The chemical problem at this site on the YlxR family protein from Gleimia hominis is how to fit a binder against a surface crowded with arginines. Their long side chains are flexible, positively charged and costly to strip of water. Every structure and binding effect described here is inferred by computation, and none has been measured.

Target sequence: MSPVYTDRNVPVRTCVGCRRRKPASDMVRYVWDASAQTVVLDSARKRPGRGAWMCDDPKCQQRAERTRAFNRAFRL

Starting 90-residue minibinder: HSMLEVIQKKLKKLRKEAEKKGIPPKKYSNKASDIIVAEIAKFNNLSVDDREDLYDALDQQAKENPSSDLKEIDEIFIRAGLLFLKKLKQ

Modelled complex:
């Protein structure tokens, strides 16, 4: 269902957990922090590097962990 | 230095490292993509969404034009990056 305000050209990304394509606005961006050797939440959407996108849904997080989806997305 | 000169210098350094250490072409492609996207984004003030689209464009080119020749990979990615910028400014 469309929102009340005007539609914008919102990019579509693939959730690394469920593999469905959704507007980027419906998902959370993560990046790989090589210095800390860890996946970092990029809530401000400013961090450089390749992003991984995932629904804010525990099922997607569990599937991503089980399949090592972030390793694949960040080319680790 | 110009954007292209910076990119080419960094990619030349990466090729030399890859040849010395035996970095496989797939891993090389990932590293080359990071260099190209970072520099294009820096010189053109690309948004996060534009950077993600650029990564997708390079990934698609790697799928369509697989290569084990590191110079060819560089040329394919540079061409794709420049074409991406041209289309973005339309």
């Amino acid at each position: 269902m469309s929102p009340v305000y005007t539609d914008r050209n919102v990019p579509v990304r693939t959730c690394v957990g469920c593999r469905r394509r959704k507007p980027a606005s419906d998902m959370v961006r993560y990046v790989w922090d090589a210095s800390a050797q860890t996946v970092v939440l990029d809530s401000a959407r400013k961090r450089p590097g390749r992003g991984a996108w995932m629904c804010d849904d525990p099922k997607c997080q569990q599937r991503a962990e089980r399949t090592r989806a972030f390793n694949r997305a960040f080319r680790l | 230095h110009s954007m292209l000169e910076v990119i080419q210098k960094k990619l030349k350094k990466l090729r030399k490292e890859a040849e010395k250490k035996g970095i496989p072409p797939k891993k090389y492609s990932n590293k080359a993509s990071d260099i190209i996207v970072a520099e294009i984004a820096k010189f053109n003030n690309l948004s996060v969404d534009d950077r993600e689209d650029l990564y997708d464009a390079l990934d698609q080119q790697a799928k369509e034009n697989p290569s084990s020749d590191l110079k060819e990979i560089d040329e394919i990615f540079i061409r794709a990056g420049l074409l991406f910028l041209k289309k973005l400014k339309q």

The binder faces the site mainly with helix 3, assisted by helix 2. Each round alters the incumbent, the best design so far, and is judged against it.

## Round 1: D49I, E52Y, D56E

For this variant, the interface is predicted to bind far worse. In the incumbent's helix 3, Asp49 forms a salt bridge with target Arg13, Glu52 forms one with target Arg29, and Asp56 grazes Arg13. The variant has no reliable placement, plausibly because isoleucine and tyrosine cannot supply the lost negative charge.

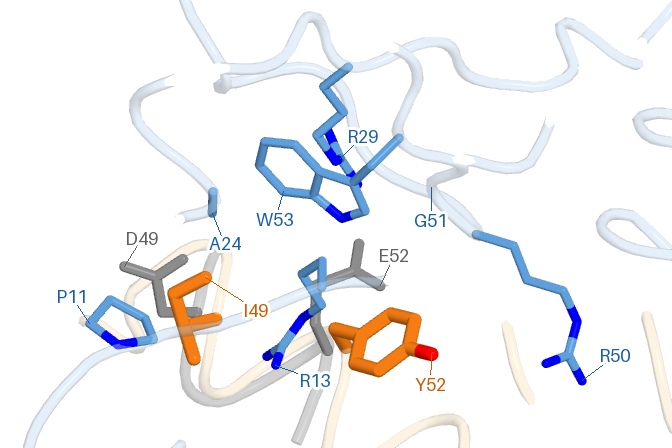
E52Y and D49I near target Arg13, Arg29 and Trp53, with old side chains gray, new ones orange and target residues blue. In every panel, a dashed line is a polar contact in that particular model; the text follows the consensus of the predictions, so the two can differ.

## Round 2: N30H, D59A

When these substitutions are introduced, the modelled complex is weaker. The binder's Asn30, in helix 2, rests against target Arg75, while its Asp59, in helix 3, pairs with target Arg50 and Arg75. Alanine cannot form those salt bridges, a likely cost, but the variant's pose is uncertain and histidine may contribute.

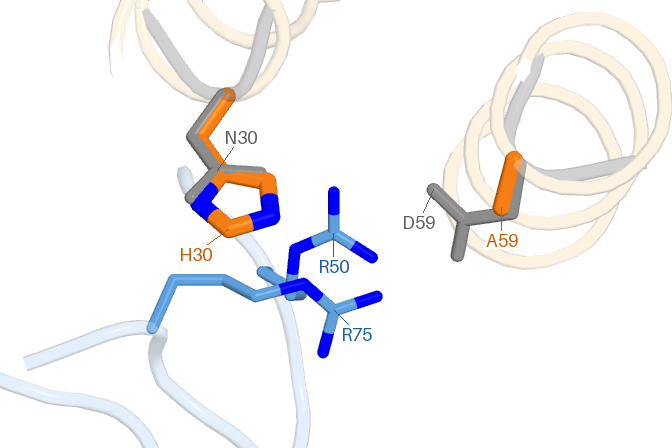
N30H and D59A, laid onto the earlier pose, with target Arg50 and Arg75.

## Round 3: N30D, E52D

As a result of this pair, predicted affinity increases greatly. The binder's Asp30 keeps asparagine's shape and adds a salt bridge to target Arg75. Its Asp52, a carbon shorter than glutamate, retains the target's Arg29 salt bridge and Gly51 backbone hydrogen bond, and trades packing against Arg13 and Trp53 for a hydrogen bond to Trp53. Binder Val48 also gains contact with target Lys46. Either substitution could drive the gain, and both are carried forward.

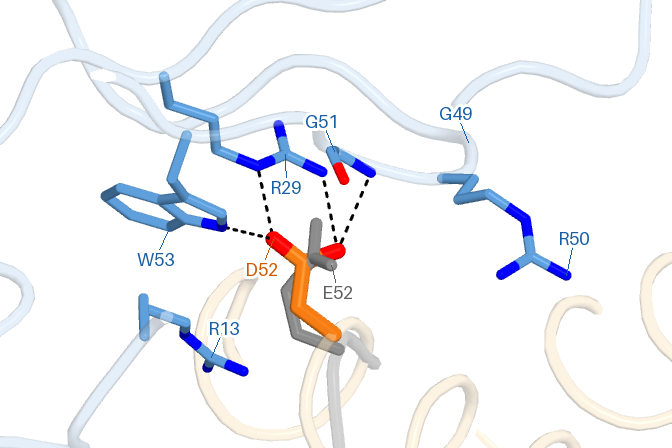
E52D among target Arg13, Arg29, Gly51 and Trp53.

## Round 4: I36V, K89N

All told, this variant is expected to bind about as well as the incumbent. Neither binder position, 36 in helix 2 or 89 in helix 4, holds a lasting target contact before or after. The incumbent stays.

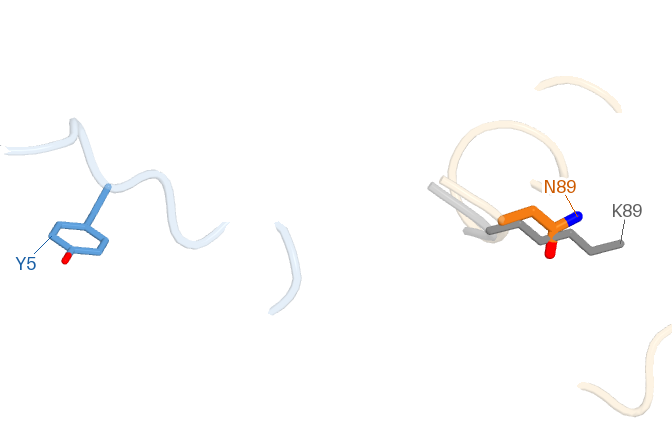
K89N, shown with target Tyr5.

## Round 5: V48Y, R51Q

Here the interface is computed to bind far worse, with no dependable pose. In helix 3, binder Val48 nestles against target Arg29, Arg45 and Lys46, where tyrosine may be too bulky. Binder Arg51 hydrogen-bonds to the backbone of target Arg47 but lies near the like charge of Arg29, so replacing it could cut either way.

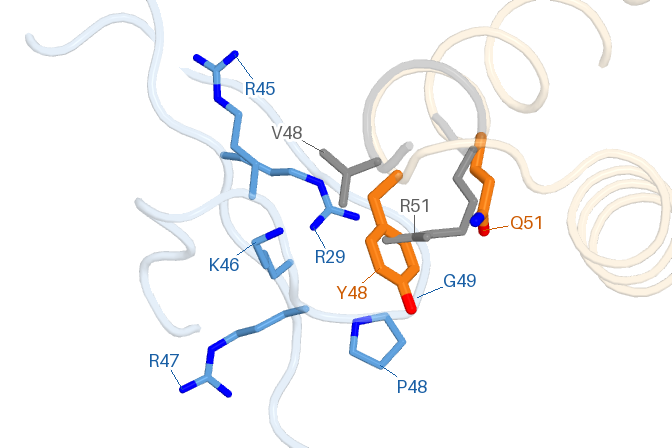
V48Y and R51Q beside target Arg29, Arg45, Lys46 and Arg47.

## Round 6: S33G, D59N, L88A

With these substitutions, the predicted complex is much weaker and its geometry unresolved. Binder Ser33 only brushes target Arg50, and binder Leu88 sits outside the interface. Asn59 lacks the charge that paired with target Arg50 and Arg75, echoing round 2, though glycine could also loosen helix 2.

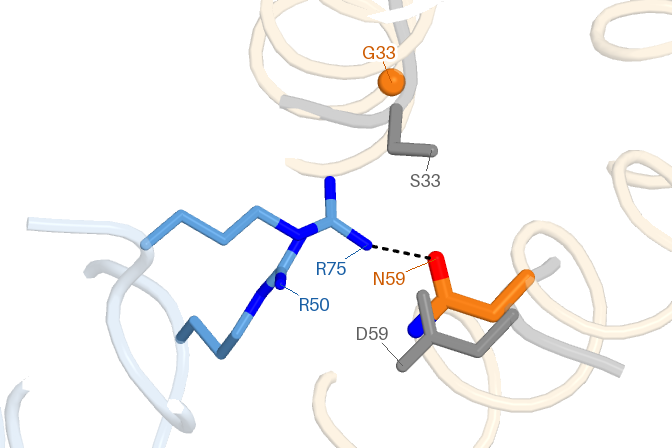
D59N and S33G with target Arg50 and Arg75.

## Round 7: K27R, D50E, R51Q

Following these substitutions, computed affinity increases. In helix 2, binder Arg27 hydrogen-bonds to the backbone of target Arg75, where lysine had no steady contact. Binder position 50 stays clear of the target. Binder Gln51 gives up the bond to the target's Arg47 backbone and lightly meets Pro48 and Gly49, but removes a positive charge near Arg29. The new bond and reduced repulsion may both help, and all three substitutions are kept. In hindsight, V48Y is the likelier problem in round 5.

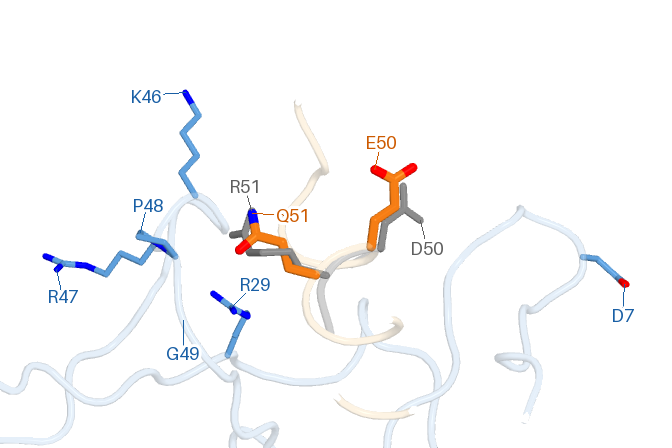
R51Q and D50E with target Arg29, Arg47, Pro48 and Gly49.

## Round 8: D52E, D56P

Overall, this variant is predicted to bind much more weakly. Binder Glu52 resumes its original contacts, without the hydrogen bond to target Trp53. Binder Asp56, which now bridges to target Arg13, becomes a proline that skims target Met1 and may distort helix 3. The binder's Asp59 loses its salt bridges, and new links from its Ser33 and Asp34 to target Arg50 apparently do not compensate.

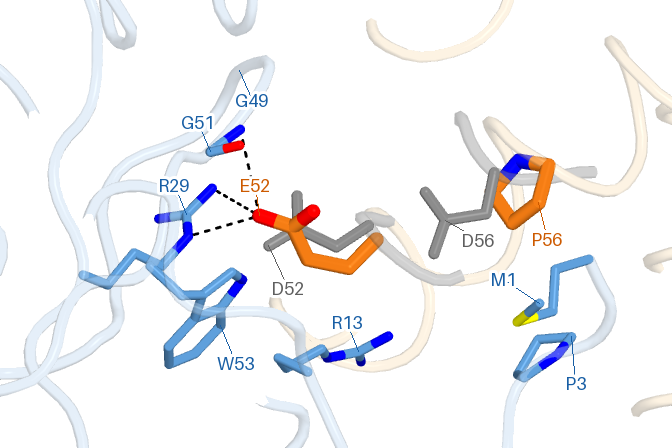
D52E and D56P with target Met1, Arg13, Arg29 and Trp53.

## Round 9: V48I, D52N

For this pair, modelled binding is far worse, and the binder adopts a different pose. Its Ile48 now lies against target Thr14, Val16 and Arg19. Its Asn52 loses the target's Arg29 and Gly51 and hydrogen-bonds to the Thr14 backbone instead. Asparagine is nearly aspartate's shape, so the missing charge is a suspect, as is isoleucine's extra bulk.

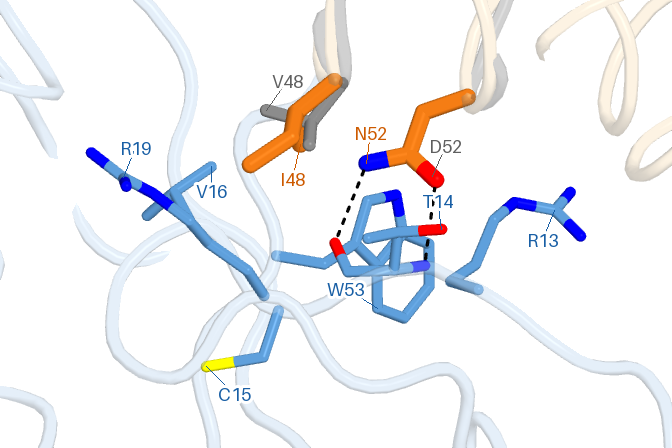
D52N and V48I, with the old binder laid onto the new pose, near target Arg13, Thr14, Val16 and Arg19.

## Round 10: D52R, Y55F

When these are introduced, the complex is expected to be far weaker, and no convincing pose emerges. Binder Arg52 would face target Arg29 with a repelling charge. Binder Tyr55, lying against target Gly49 and Arg50, loses only its hydroxyl, so the charge reversal seems the likelier cause.

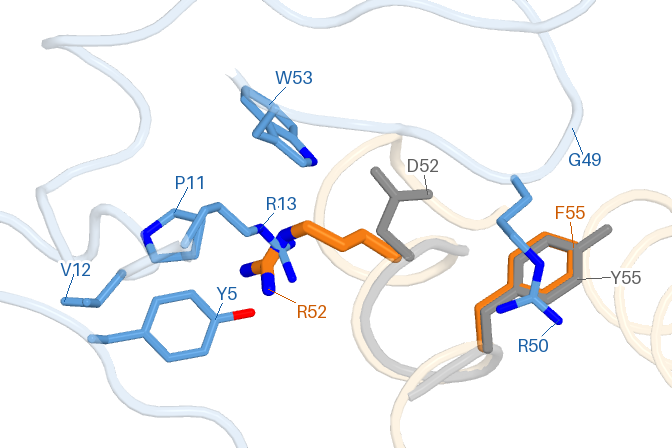
D52R and Y55F, laid onto the earlier pose, with target Arg13, Gly49, Arg50 and Trp53.

## Round 11: D52I, D53H

As a result of these substitutions, predicted affinity drops sharply, leaving no trustworthy pose. Isoleucine cannot reproduce binder Asp52's polar bonds. Binder Asp53 touches target Pro3, hydrogen-bonds to Tyr5 and pairs with Arg13, a combination that a larger, mostly neutral histidine probably cannot match.

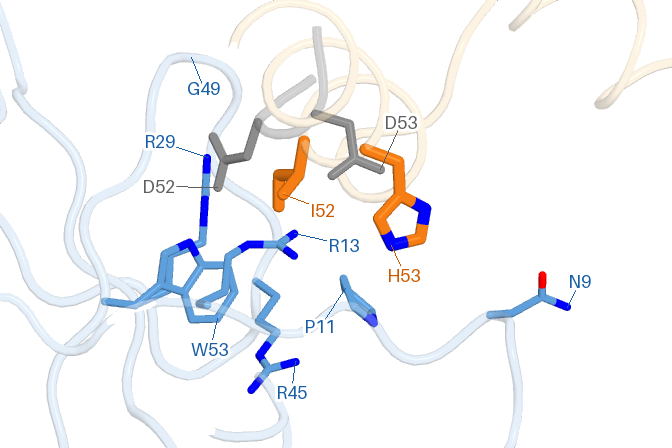
D52I and D53H near target Arg13, Arg29 and Trp53.

## Round 12: D53W, Y55H

All told, this variant is computed to bind far more weakly and cannot be placed reliably. Tryptophan puts a large, uncharged ring where binder Asp53 met target Tyr5 and Arg13. Histidine shrinks the binder's ring against target Gly49 and Arg50. Either might hurt.

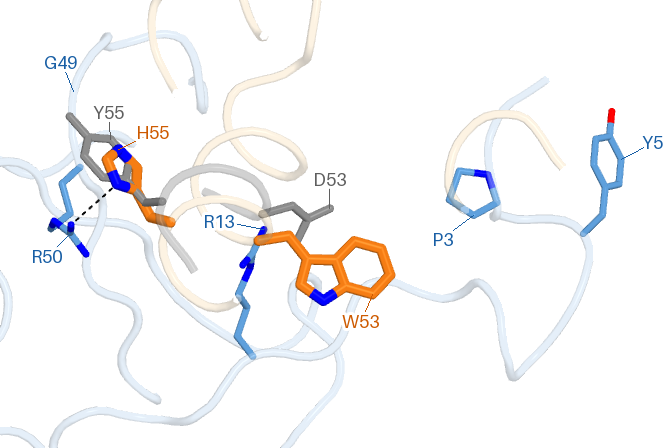
D53W and Y55H with target Pro3, Tyr5, Arg13, Gly49 and Arg50.

## Round 13: S29K, Q60E

For this variant, predicted binding is essentially unchanged. Binder position 29, in helix 2, stays out of contact. In helix 3, Glu60 leans more fully on target Met1 than glutamine did, and binder Asp53 adds packing against target Tyr5. The added acid finds no arginine partner, and the incumbent stays.

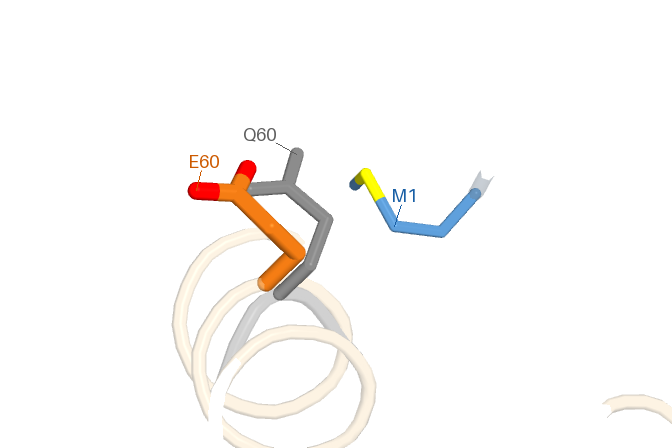
Q60E beside target Met1.

## Round 14: Y55H, Q60Y

With this pair, the modelled complex is about the same, so neither is kept. Binder His55 retains target Arg50 but loses Gly49, while binder Tyr60 settles against target Met1. Unless these effects cancel, histidine is tolerated at 55, which points to D53W in round 12.

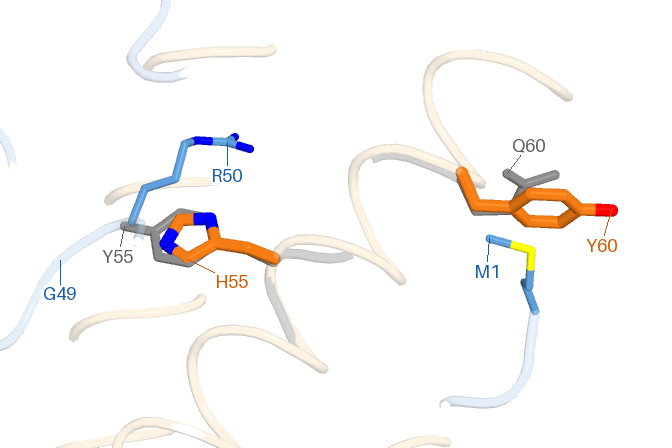
Y55H and Q60Y with target Met1, Gly49 and Arg50.

## Round 15: D52Q, D53Q

After these substitutions, computed affinity decreases steeply. Binder Gln52 hydrogen-bonds to the target backbone at Gly49 and Gly51 but loses the Arg29 salt bridge. Binder Gln53 only grazes target Arg13, and binder Asp49 loses its backbone hydrogen bond to that arginine. Neutral polar groups appear to be poor replacements for this pair of carboxylates.

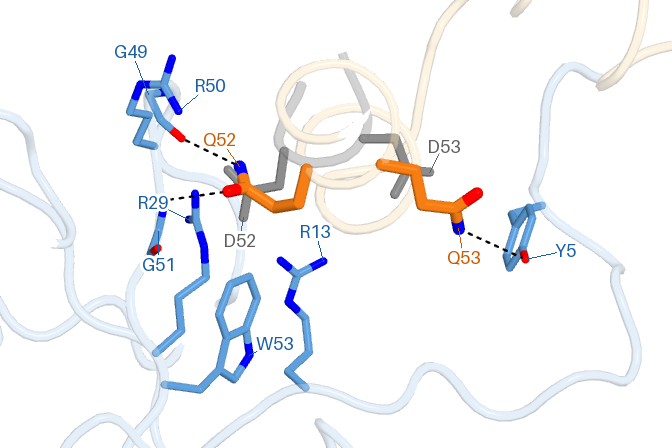
D52Q and D53Q among target Tyr5, Arg13, Arg29, Gly49 and Gly51.

## Round 16: S33A, A57V

On balance, this variant is predicted to bind more strongly. Binder Ala33 brushes target Arg50 as serine did, and may steady helix 2. In helix 3, Val57 reaches target Pro3, which alanine did not, and binder Asp53 gains packing against target Tyr5. The added nonpolar contact with proline is a plausible benefit, though it is not tested alone. Both substitutions are carried forward.

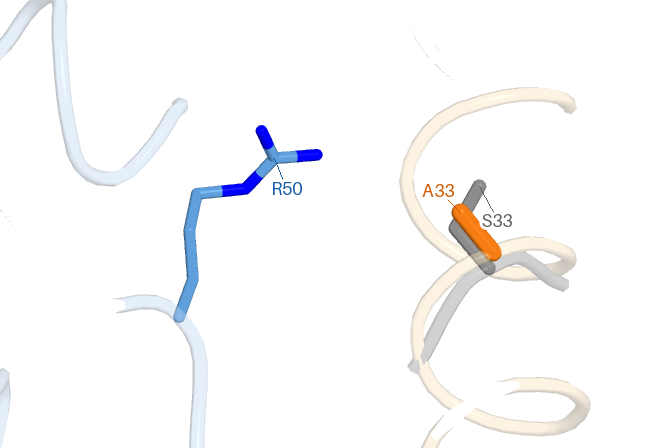
S33A beside target Arg50.

## Round 17: D53L, V57I

For this variant, the interface is expected to bind far worse. Binder Leu53 loses the target's Pro3 and Tyr5 and keeps only a glancing contact with Arg13, which also loses its salt bridge to binder Asp49. Binder Ile57, although larger than valine, no longer reaches Pro3. Removing the charge at 53 may unsettle this whole patch.

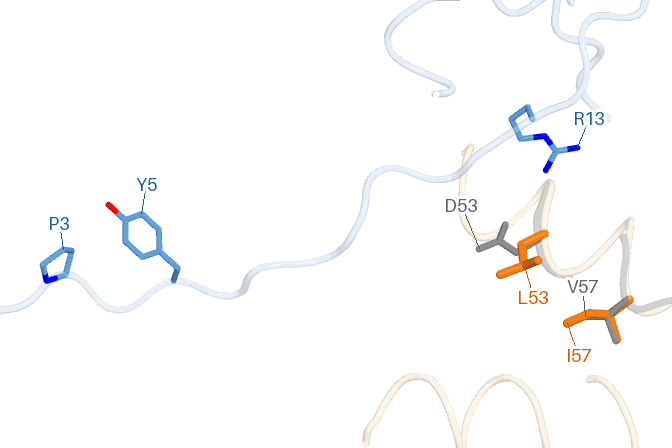
D53L and V57I with target Pro3, Tyr5 and Arg13.

## What this target wants

The best design is the incumbent from round 16, carrying K27R, N30D, S33A, D50E, R51Q, E52D and A57V. It has a confidently modelled interface and is predicted to bind far better than the start.

Final sequence: HSMLEVIQKKLKKLRKEAEKKGIPPKRYSDKAADIIVAEIAKFNNLSVDEQDDLYDVLDQQAKENPSSDLKEIDEIFIRAGLLFLKKLKQ

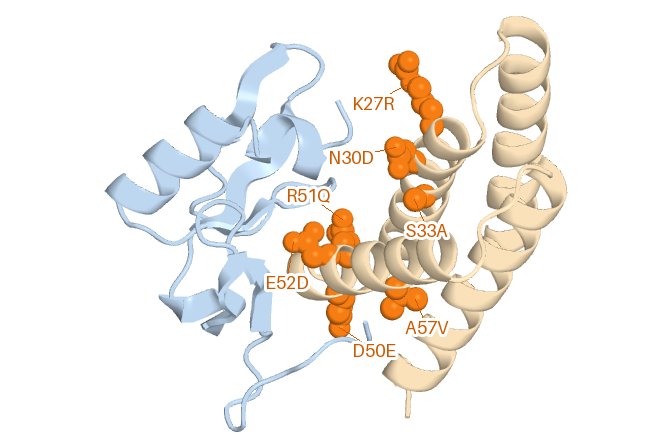
The final complex, with the target pale blue, the binder pale orange and side chains that differ from the start as orange spheres.

The predictions favor carboxylates placed to meet the target's arginines: binder Asp49, Asp53 and Asp56 at Arg13, Asp52 at Arg29, Asp59 at Arg50 and Arg75, and Asp30 at Arg75. Short aspartate appears to suit position 52, where it also hydrogen-bonds to target Gly51 and Trp53. Around these acids, the models favor compact valines at binder positions 48 and 57, a ring at 55 against target Arg50, and neutral glutamine at 51. Binder positions 29, 36, 60 and 89 seem more permissive.

The predictions argue against neutralizing or reversing the central acids, enlarging Val48, or putting proline into helix 3. Because substitutions always came in groups, each preference is an inference from the pattern across rounds.